Mutations in a nanobody designed against a Methanohalophilus TPR protein

The target was a TPR repeat-containing protein from Methanohalophilus, possibly a single domain of it. The site spanned several helices and their adjoining loops, mixing hydrophobic and acidic side chains.

Target sequence: MEGMAAEKWFQLGFHAEYPEDKIRCYSRVLEVEKDSLIWDNEAIALVWTNKGIAHSDLTEYQEAIRCFDHALELDGNNPDIWYNRGIVYS

Starting nanobody: QVQLVESVGGLVQPGDSLRLSCAASGPTDSIKVMAWFRQVPGKEREFVSHISRSNITLYADSVEGRFTISRDSAKRTVYLQMNTLAPEDTAAYYCAAAKTRSAGLDRPEKYDSWGQGTLVTVSS

Predicted starting complex, target first:
């Protein structure tokens, strides 16, 4: 059931209208996913990336960078993560 | 190059179900995500659903609870089960594949390979 809980939080975060709600939902994914067999490193990296984008939308750039750095630890060759991180420094 | 071929769509009544499939061929080990999009003429392609190779799914709000994306054990075919179809579901449905997991996988430009599309018509 924890895997389904993480997937539901991910769905809610994706559809949330406001970045604060996205951050809450994605943080819940990161909290509960460790009990699931289907959330591999690339999937977790995507959650960190989405959380970082939401922080960036709130102009919380230090938090955004920390999120992207977490994502890069998990999926370091992913060009999308590097792209989003680079936008923060622009 | 990855090639994607959708099943034949169809004409159905409101409330009916229809199942689409998309068979992938070529260097399919490079695929990280497969997705369905749809397009009404004159409009942009609209995200419907995607599934990762670890079976994590995402749905557009408009189809959640009615549509289910899945894939076979060989990870070469993706399916879209469409239940409780309504006239607003009428569209050309496209299968897509991406080699990169990205935050914007609800956007068509993030996908590397596309099927030719299949028409689903829900009578009104």
């Amino acid at each position: 059931m924890e895997g389904m809980a993480a997937e539901k939080w991910f769905q809610l975060g994706f559809h949330a209208e406001y970045p604060e709600d996205k951050i809450r939902c994605y943080s819940r994914v990161l909290e509960v996913e460790k009990d699931s067999l289907i959330w591999d490193n690339e999937a977790i990296a995507l959650v960190w990336t989405n959380k970082g984008i939401a922080h960036s939308d709130l102009t919380e750039y230090q938090e955004a960078i920390r999120c992207f750095d977490h994502a890069l630890e998990l999926d370091g060759n992913n060009p999308d993560i590097w792209y989003n991180r680079g936008i923060v420094y622009s | 190059q990855v090639q994607l071929v959708e099943s034949v769509g169809g004409l159905v009544q409101p409330g009916d179900s229809l199942r689409l499939s998309c068979a992938a061929s070529g260097p399919t080990d490079s695929i990280k995500v497969m997705a369905w999009f749809r397009q009404v003429p004159g409009k942009e392609r609209e995200f419907v659903s995607h599934i990762s190779r670890s079976n994590i799914t995402l749905y557009a709000d408009s189809v959640e609870g009615r549509f289910t994306i899945s894939r076979d054990s060989a990870k070469r075919t993706v399916y879209l089960q469409m239940n409780t179809l309504a006239p607003e579901d009428t569209a050309a449905y496209y299968c897509a594949a991406a080699k990169t997991r990205s935050a914007g996988l609800d956007r068509p430009e993030k996908y590397d390979s596309w099927g030719q599309g299949t028409l689903v018509t829900v009578s009104s």

All structures and binding outcomes came from computation, not measurement. Numbering is sequential along each chain and follows no antibody scheme. Each round mutated the template, meaning the best nanobody so far.

1. Y59S in CDR2 was computed to be strongly unfavorable. Y59 had hydrogen-bonded through its backbone to target Q11 and H15, and the variant had no reliable pose. Serine has the same backbone groups, so the larger side chain may have helped position this segment.

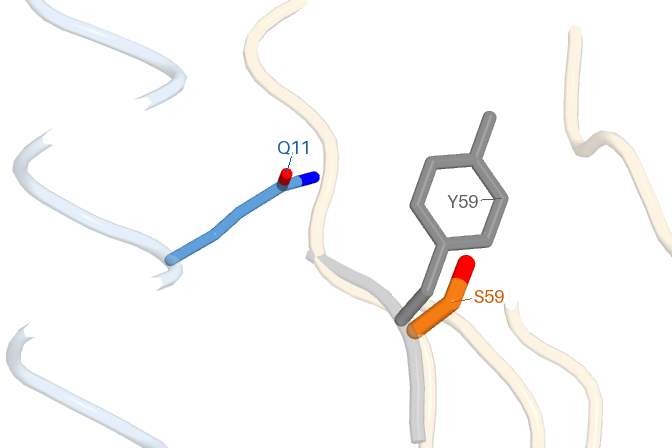
Y59S near target Q11, with the old side chain gray, the new one orange and target residues blue. The close-ups each come from a single predicted structure, whose polar contacts are dashed; the text counts only contacts that most of the models share.

2. With I56V in CDR2, the modelled interface improved greatly. Valine kept the packing against target I38 and W39 and added F10, suggesting that a smaller hydrophobic group seated better there. Binder S54 gained packing on I38, while binder R101 traded target E42 for L46. This variant became the template.

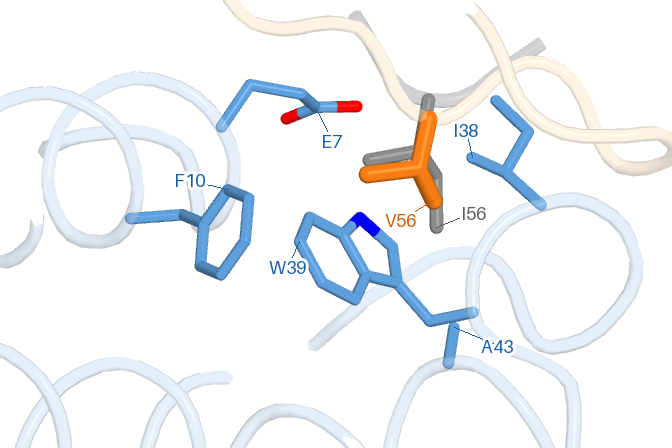
I56V among target E7, F10, I38, W39 and A43.

3. T57G in CDR2 and S102G in CDR3 were together computed to be highly unfavorable. T57 had only grazed target F10 and Q11, whereas S102 had rested against target D80. No dependable pose emerged, perhaps because the glycines loosened both loops.

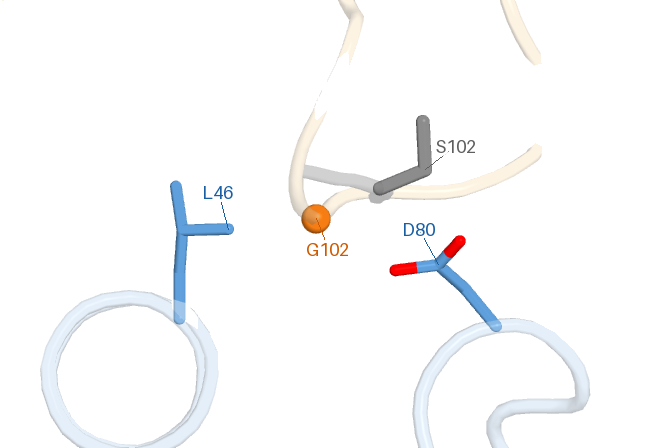
S102G overlaid on the template pose, with target L46 and D80.

4. The modelled interface deteriorated sharply with K32R in CDR1 plus L58Y and Y59L in CDR2. K32 had formed a salt bridge with target E42, and L58 had lain against target F10, Q11 and F14. The variant could not be placed reliably, and no single mutation could be blamed.

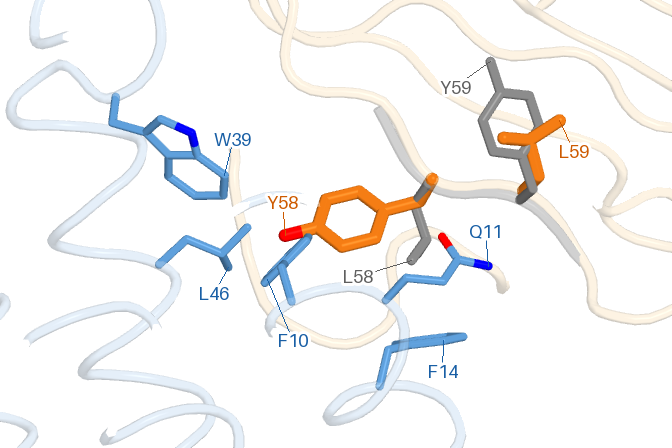
L58Y and Y59L overlaid on the template pose, with target F10, Q11, F14, W39 and L46.

5. Pairing S54G with Y59F in CDR2 was computed to be very unfavorable. F59 kept both backbone hydrogen bonds, but G54 lost serine's packing and hydrogen bond to target I38, which binder V56 also released. A new salt bridge from binder R101 to target D40 did not compensate. Losing hold of the I38 loop was a plausible cause.

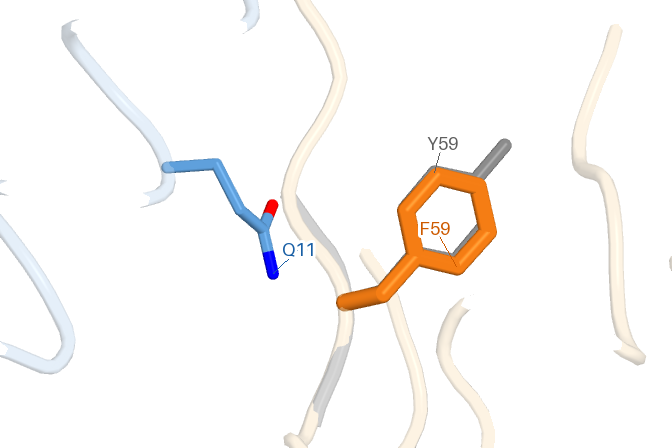
Y59F beside target Q11.

6. R107Y in CDR3 made the modelled interface deteriorate severely. R107 had made no stable contact with the target, so the contacts did not explain why the pose became uncertain.

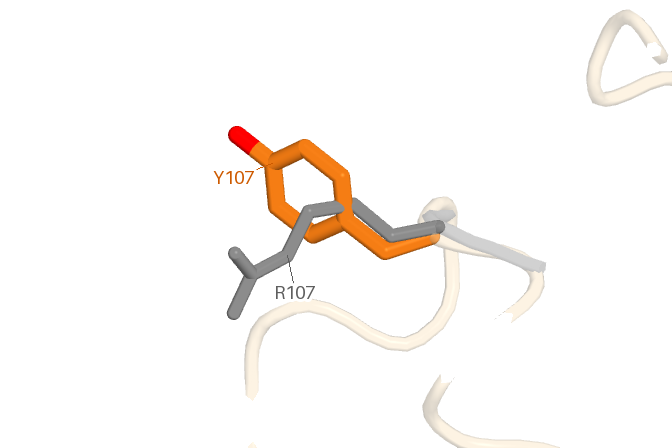
R107Y overlaid on the template pose, with no target residue near enough to draw.

7. The CDR3 mutations T100I, R101Y and D106E were jointly computed to be favorable. I100 still lay against target P79, and E106 against target F14. Y101 kept arginine's packing on target A43 and L46 and its backbone hydrogen bond to N78, and also reached E42. The broad ring may have covered this patch better, although its contribution was not isolated here. All three were carried forward.

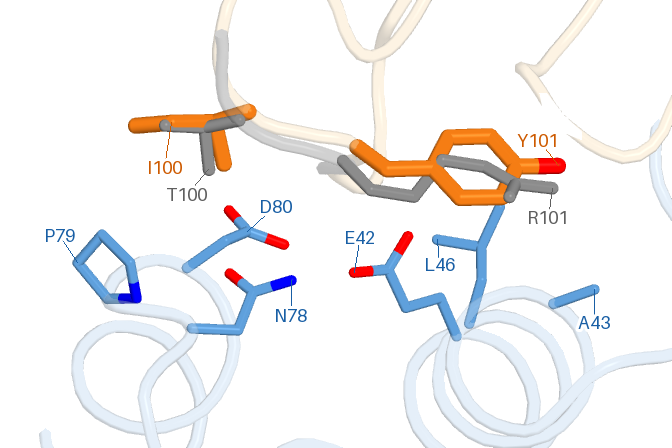
R101Y and T100I with target E42, A43, L46, N78, P79 and D80.

8. The modelled interface deteriorated when N55D in CDR2 accompanied the reversion Y101R. Position 55 lost a faint contact with target I38, and position 101 lost its packing on target E42, despite arginine's complementary charge. Binder D61 gained a hydrogen bond to target H15. Either losing the ring or adding an aspartate near an acidic surface could have been responsible.

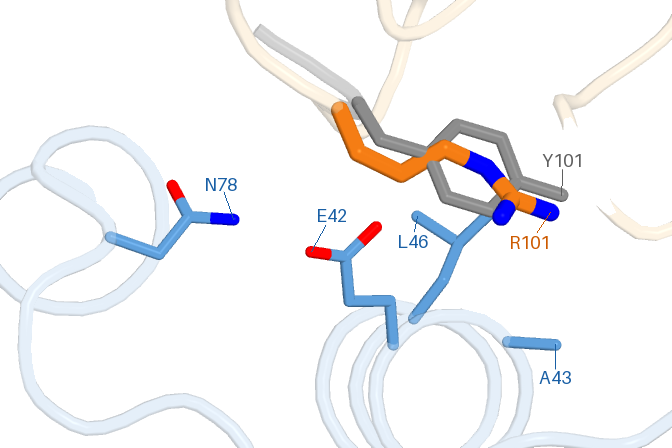
Y101R with target E42, A43, L46 and N78.

9. Y101L alone was computed to be unfavorable. Leucine retained target E42, L46 and N78 but missed A43, and binder S54 let go of target I38. Hydrophobicity alone apparently could not replace tyrosine's reach and shape.

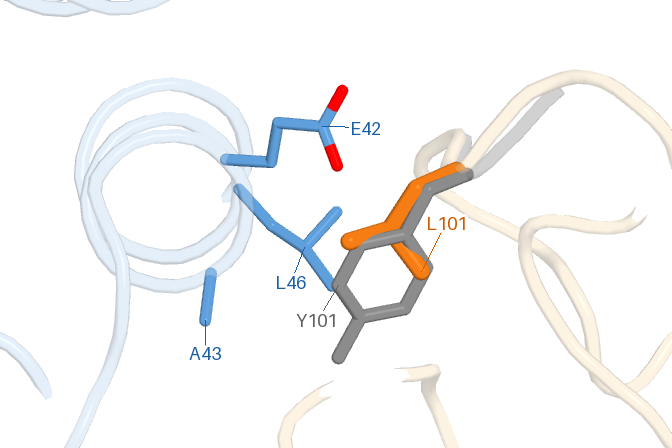
Y101L with target E42, A43 and L46.

10. With Y59I and S102T, the modelled interface deteriorated. I59 preserved the backbone hydrogen bonds, and T102 added a hydrogen bond to target D80. However, binder A103 lost its backbone bond to D80, and framework E64 lost its bond to target Q11. These losses may have outweighed the gain.

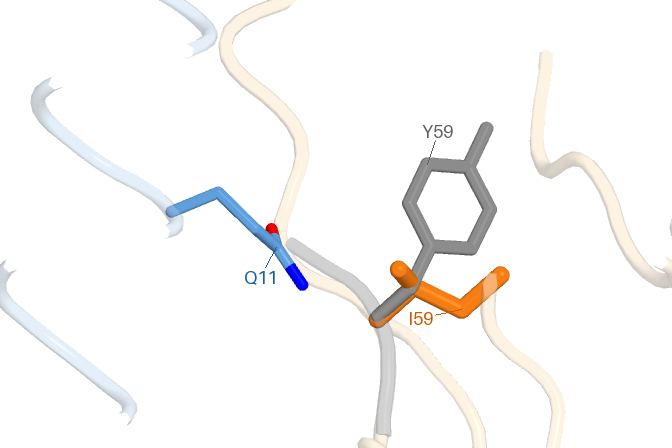
Y59I beside target Q11.

11. A103N in CDR3 was computed to be roughly neutral. Alanine's backbone hydrogen bond to target D80 gave way to packing on target I53 and a hydrogen bond to N84, while binder S102 bonded to D80. The exchange appeared to balance out, and the template was retained.

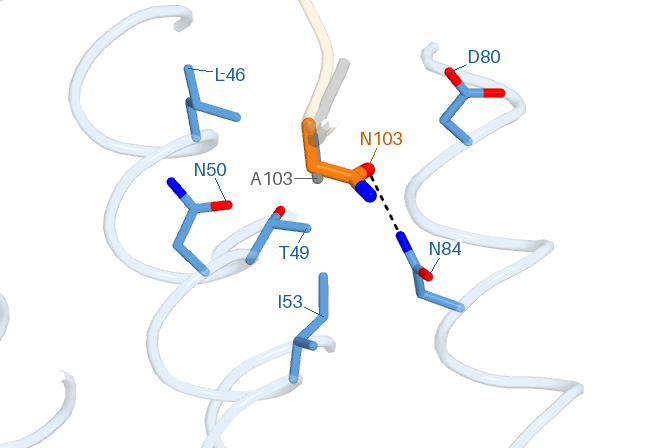
A103N with target L46, T49, N50, I53, D80 and N84.

12. K32G with L58F was computed to be strongly unfavorable. Glycine removed the charge that had paired with target E42, and phenylalanine added bulk where leucine had met target F10, Q11 and F14. Either might explain the lack of a trustworthy pose.

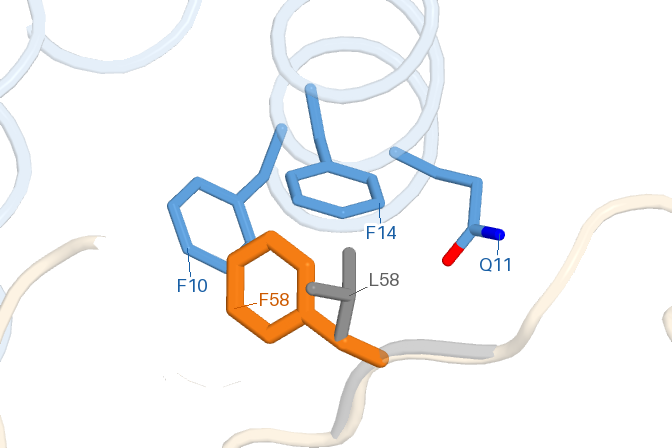
L58F overlaid on the template pose, with target F10, Q11 and F14.

13. Combining N55S with R107Y improved the modelled interface. S55 only brushed target I38, as asparagine had, and position 107 still made no stable target contact, leaving the gain unexplained. R107Y alone had been very unfavorable in round 6, so its effect may have depended on N55S or the intervening CDR3 mutations. The pair entered the template.

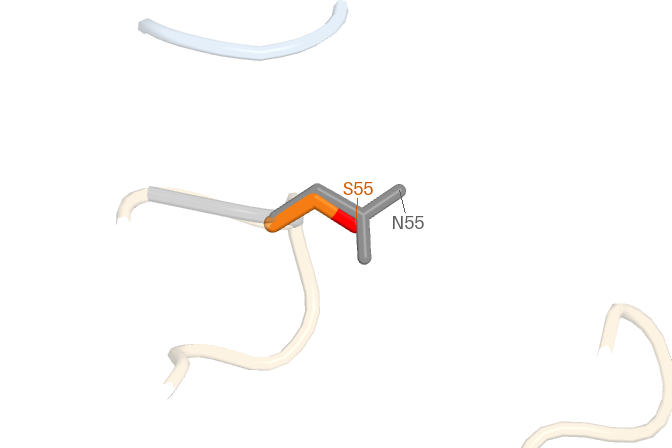
N55S, with no target residue near enough to draw.

14. The modelled interface deteriorated drastically with L58Y alone. Leucine had fitted against target F10, Q11 and F14, whereas tyrosine yielded no reliable pose. A rigid ring was probably too bulky here, which could also account for rounds 4 and 12.

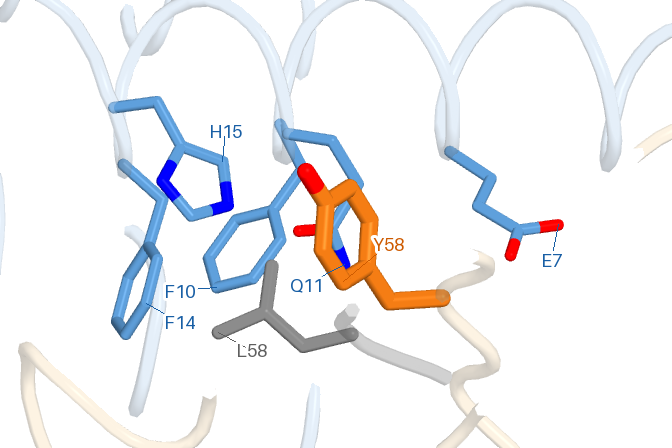
L58Y with target E7, F10, Q11, F14 and H15.

15. S54N, L58Y and S102N were together computed to be highly unfavorable. Larger side chains replaced the serines touching target I38 and D80, and the pose was again uncertain. Since L58Y had been so damaging by itself, little could be inferred about the asparagines.

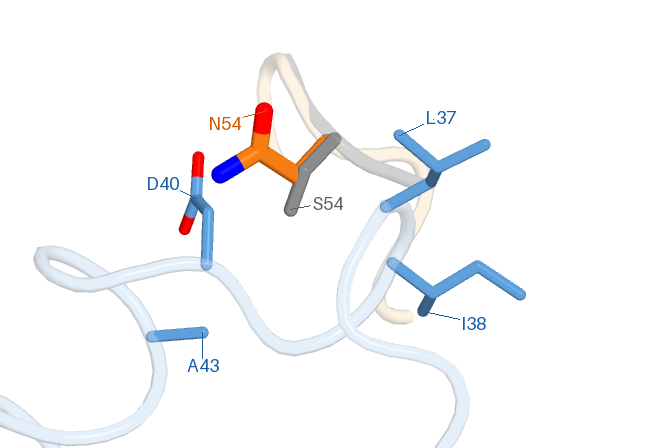
S54N overlaid on the template pose, with target L37, I38, D40 and A43.

16. With S55N, S102G and E106D, the modelled interface deteriorated greatly. N55 skimmed target E7, G102 only grazed target L46 and D80, and D106 still met target F14. Binder S54 left target I38 for D40, and framework F47 lost its packing on F14. Several anchors seemed to slip together, with no single cause isolated.

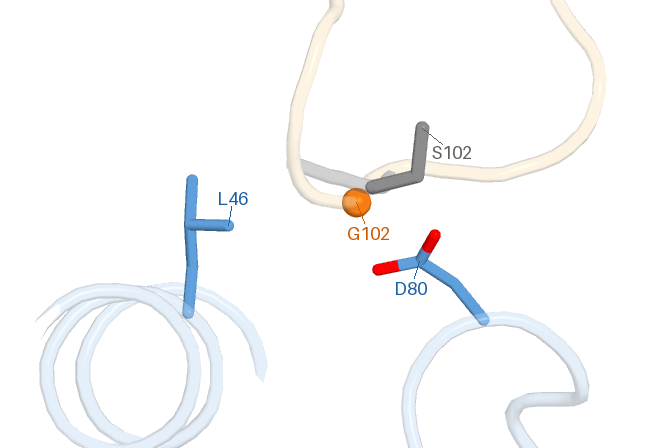
S102G with target L46 and D80.

17. T57F, Y59V and I100T left the modelled interface essentially unchanged. F57 gained a backbone hydrogen bond to target Q11, while V59 kept its backbone bonds but lost tyrosine's packing on Q11. Binder E64 lost its hydrogen bond to Q11, and T100 stayed against target P79. In this combination, neither the ring at 59 nor isoleucine at 100 appeared essential. The template was kept.

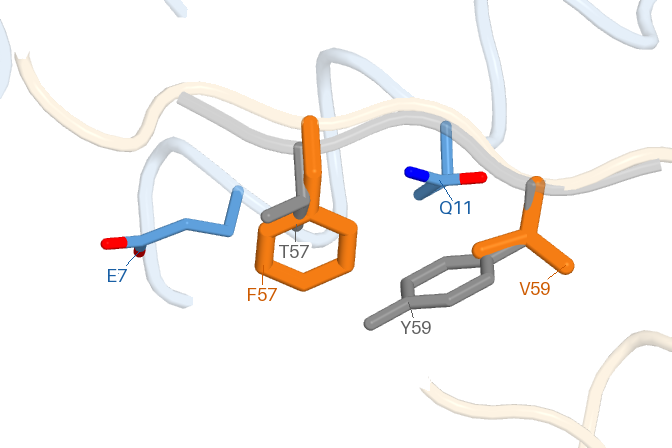
Y59V and T57F with target E7 and Q11.

The best design came from round 13 and carried N55S, I56V, T100I, R101Y, D106E and R107Y. Its interface was predicted with confidence and was computed to be far more favorable than the starting one.

Final nanobody: QVQLVESVGGLVQPGDSLRLSCAASGPTDSIKVMAWFRQVPGKEREFVSHISRSSVTLYADSVEGRFTISRDSAKRTVYLQMNTLAPEDTAAYYCAAAKIYSAGLEYPEKYDSWGQGTLVTVSS

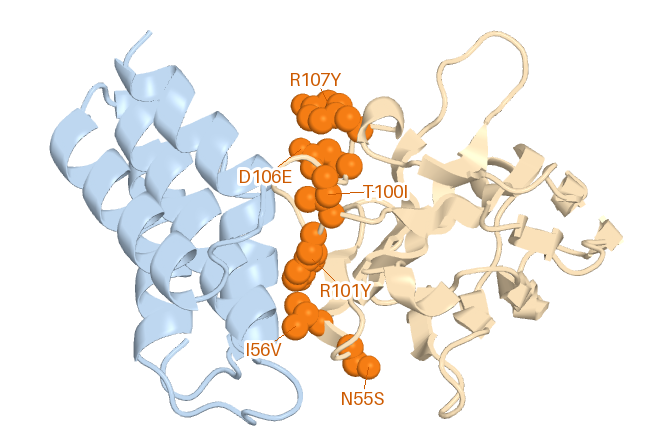
The final complex, with the target pale blue, the binder pale orange and the mutated side chains as orange spheres.

The predictions favored compact aliphatic side chains in CDR2: valine at 56 against target F10, I38 and W39, and leucine at 58 against target F10, Q11 and F14. In CDR3 they favored tyrosine at 101, spanning target E42, A43 and L46. The best design also kept serines at 54 and 102 against target I38 and D80, backbone hydrogen bonds from position 59 to target Q11 and H15, and salt bridges from binder K32 and K110 to target E42 and D80. The individual value of those lysines was not established. The predictions disfavored aromatic rings at 58, serine at 59, leucine at 101 and, in the combinations tried, glycine at 32, 54, 57 or 102.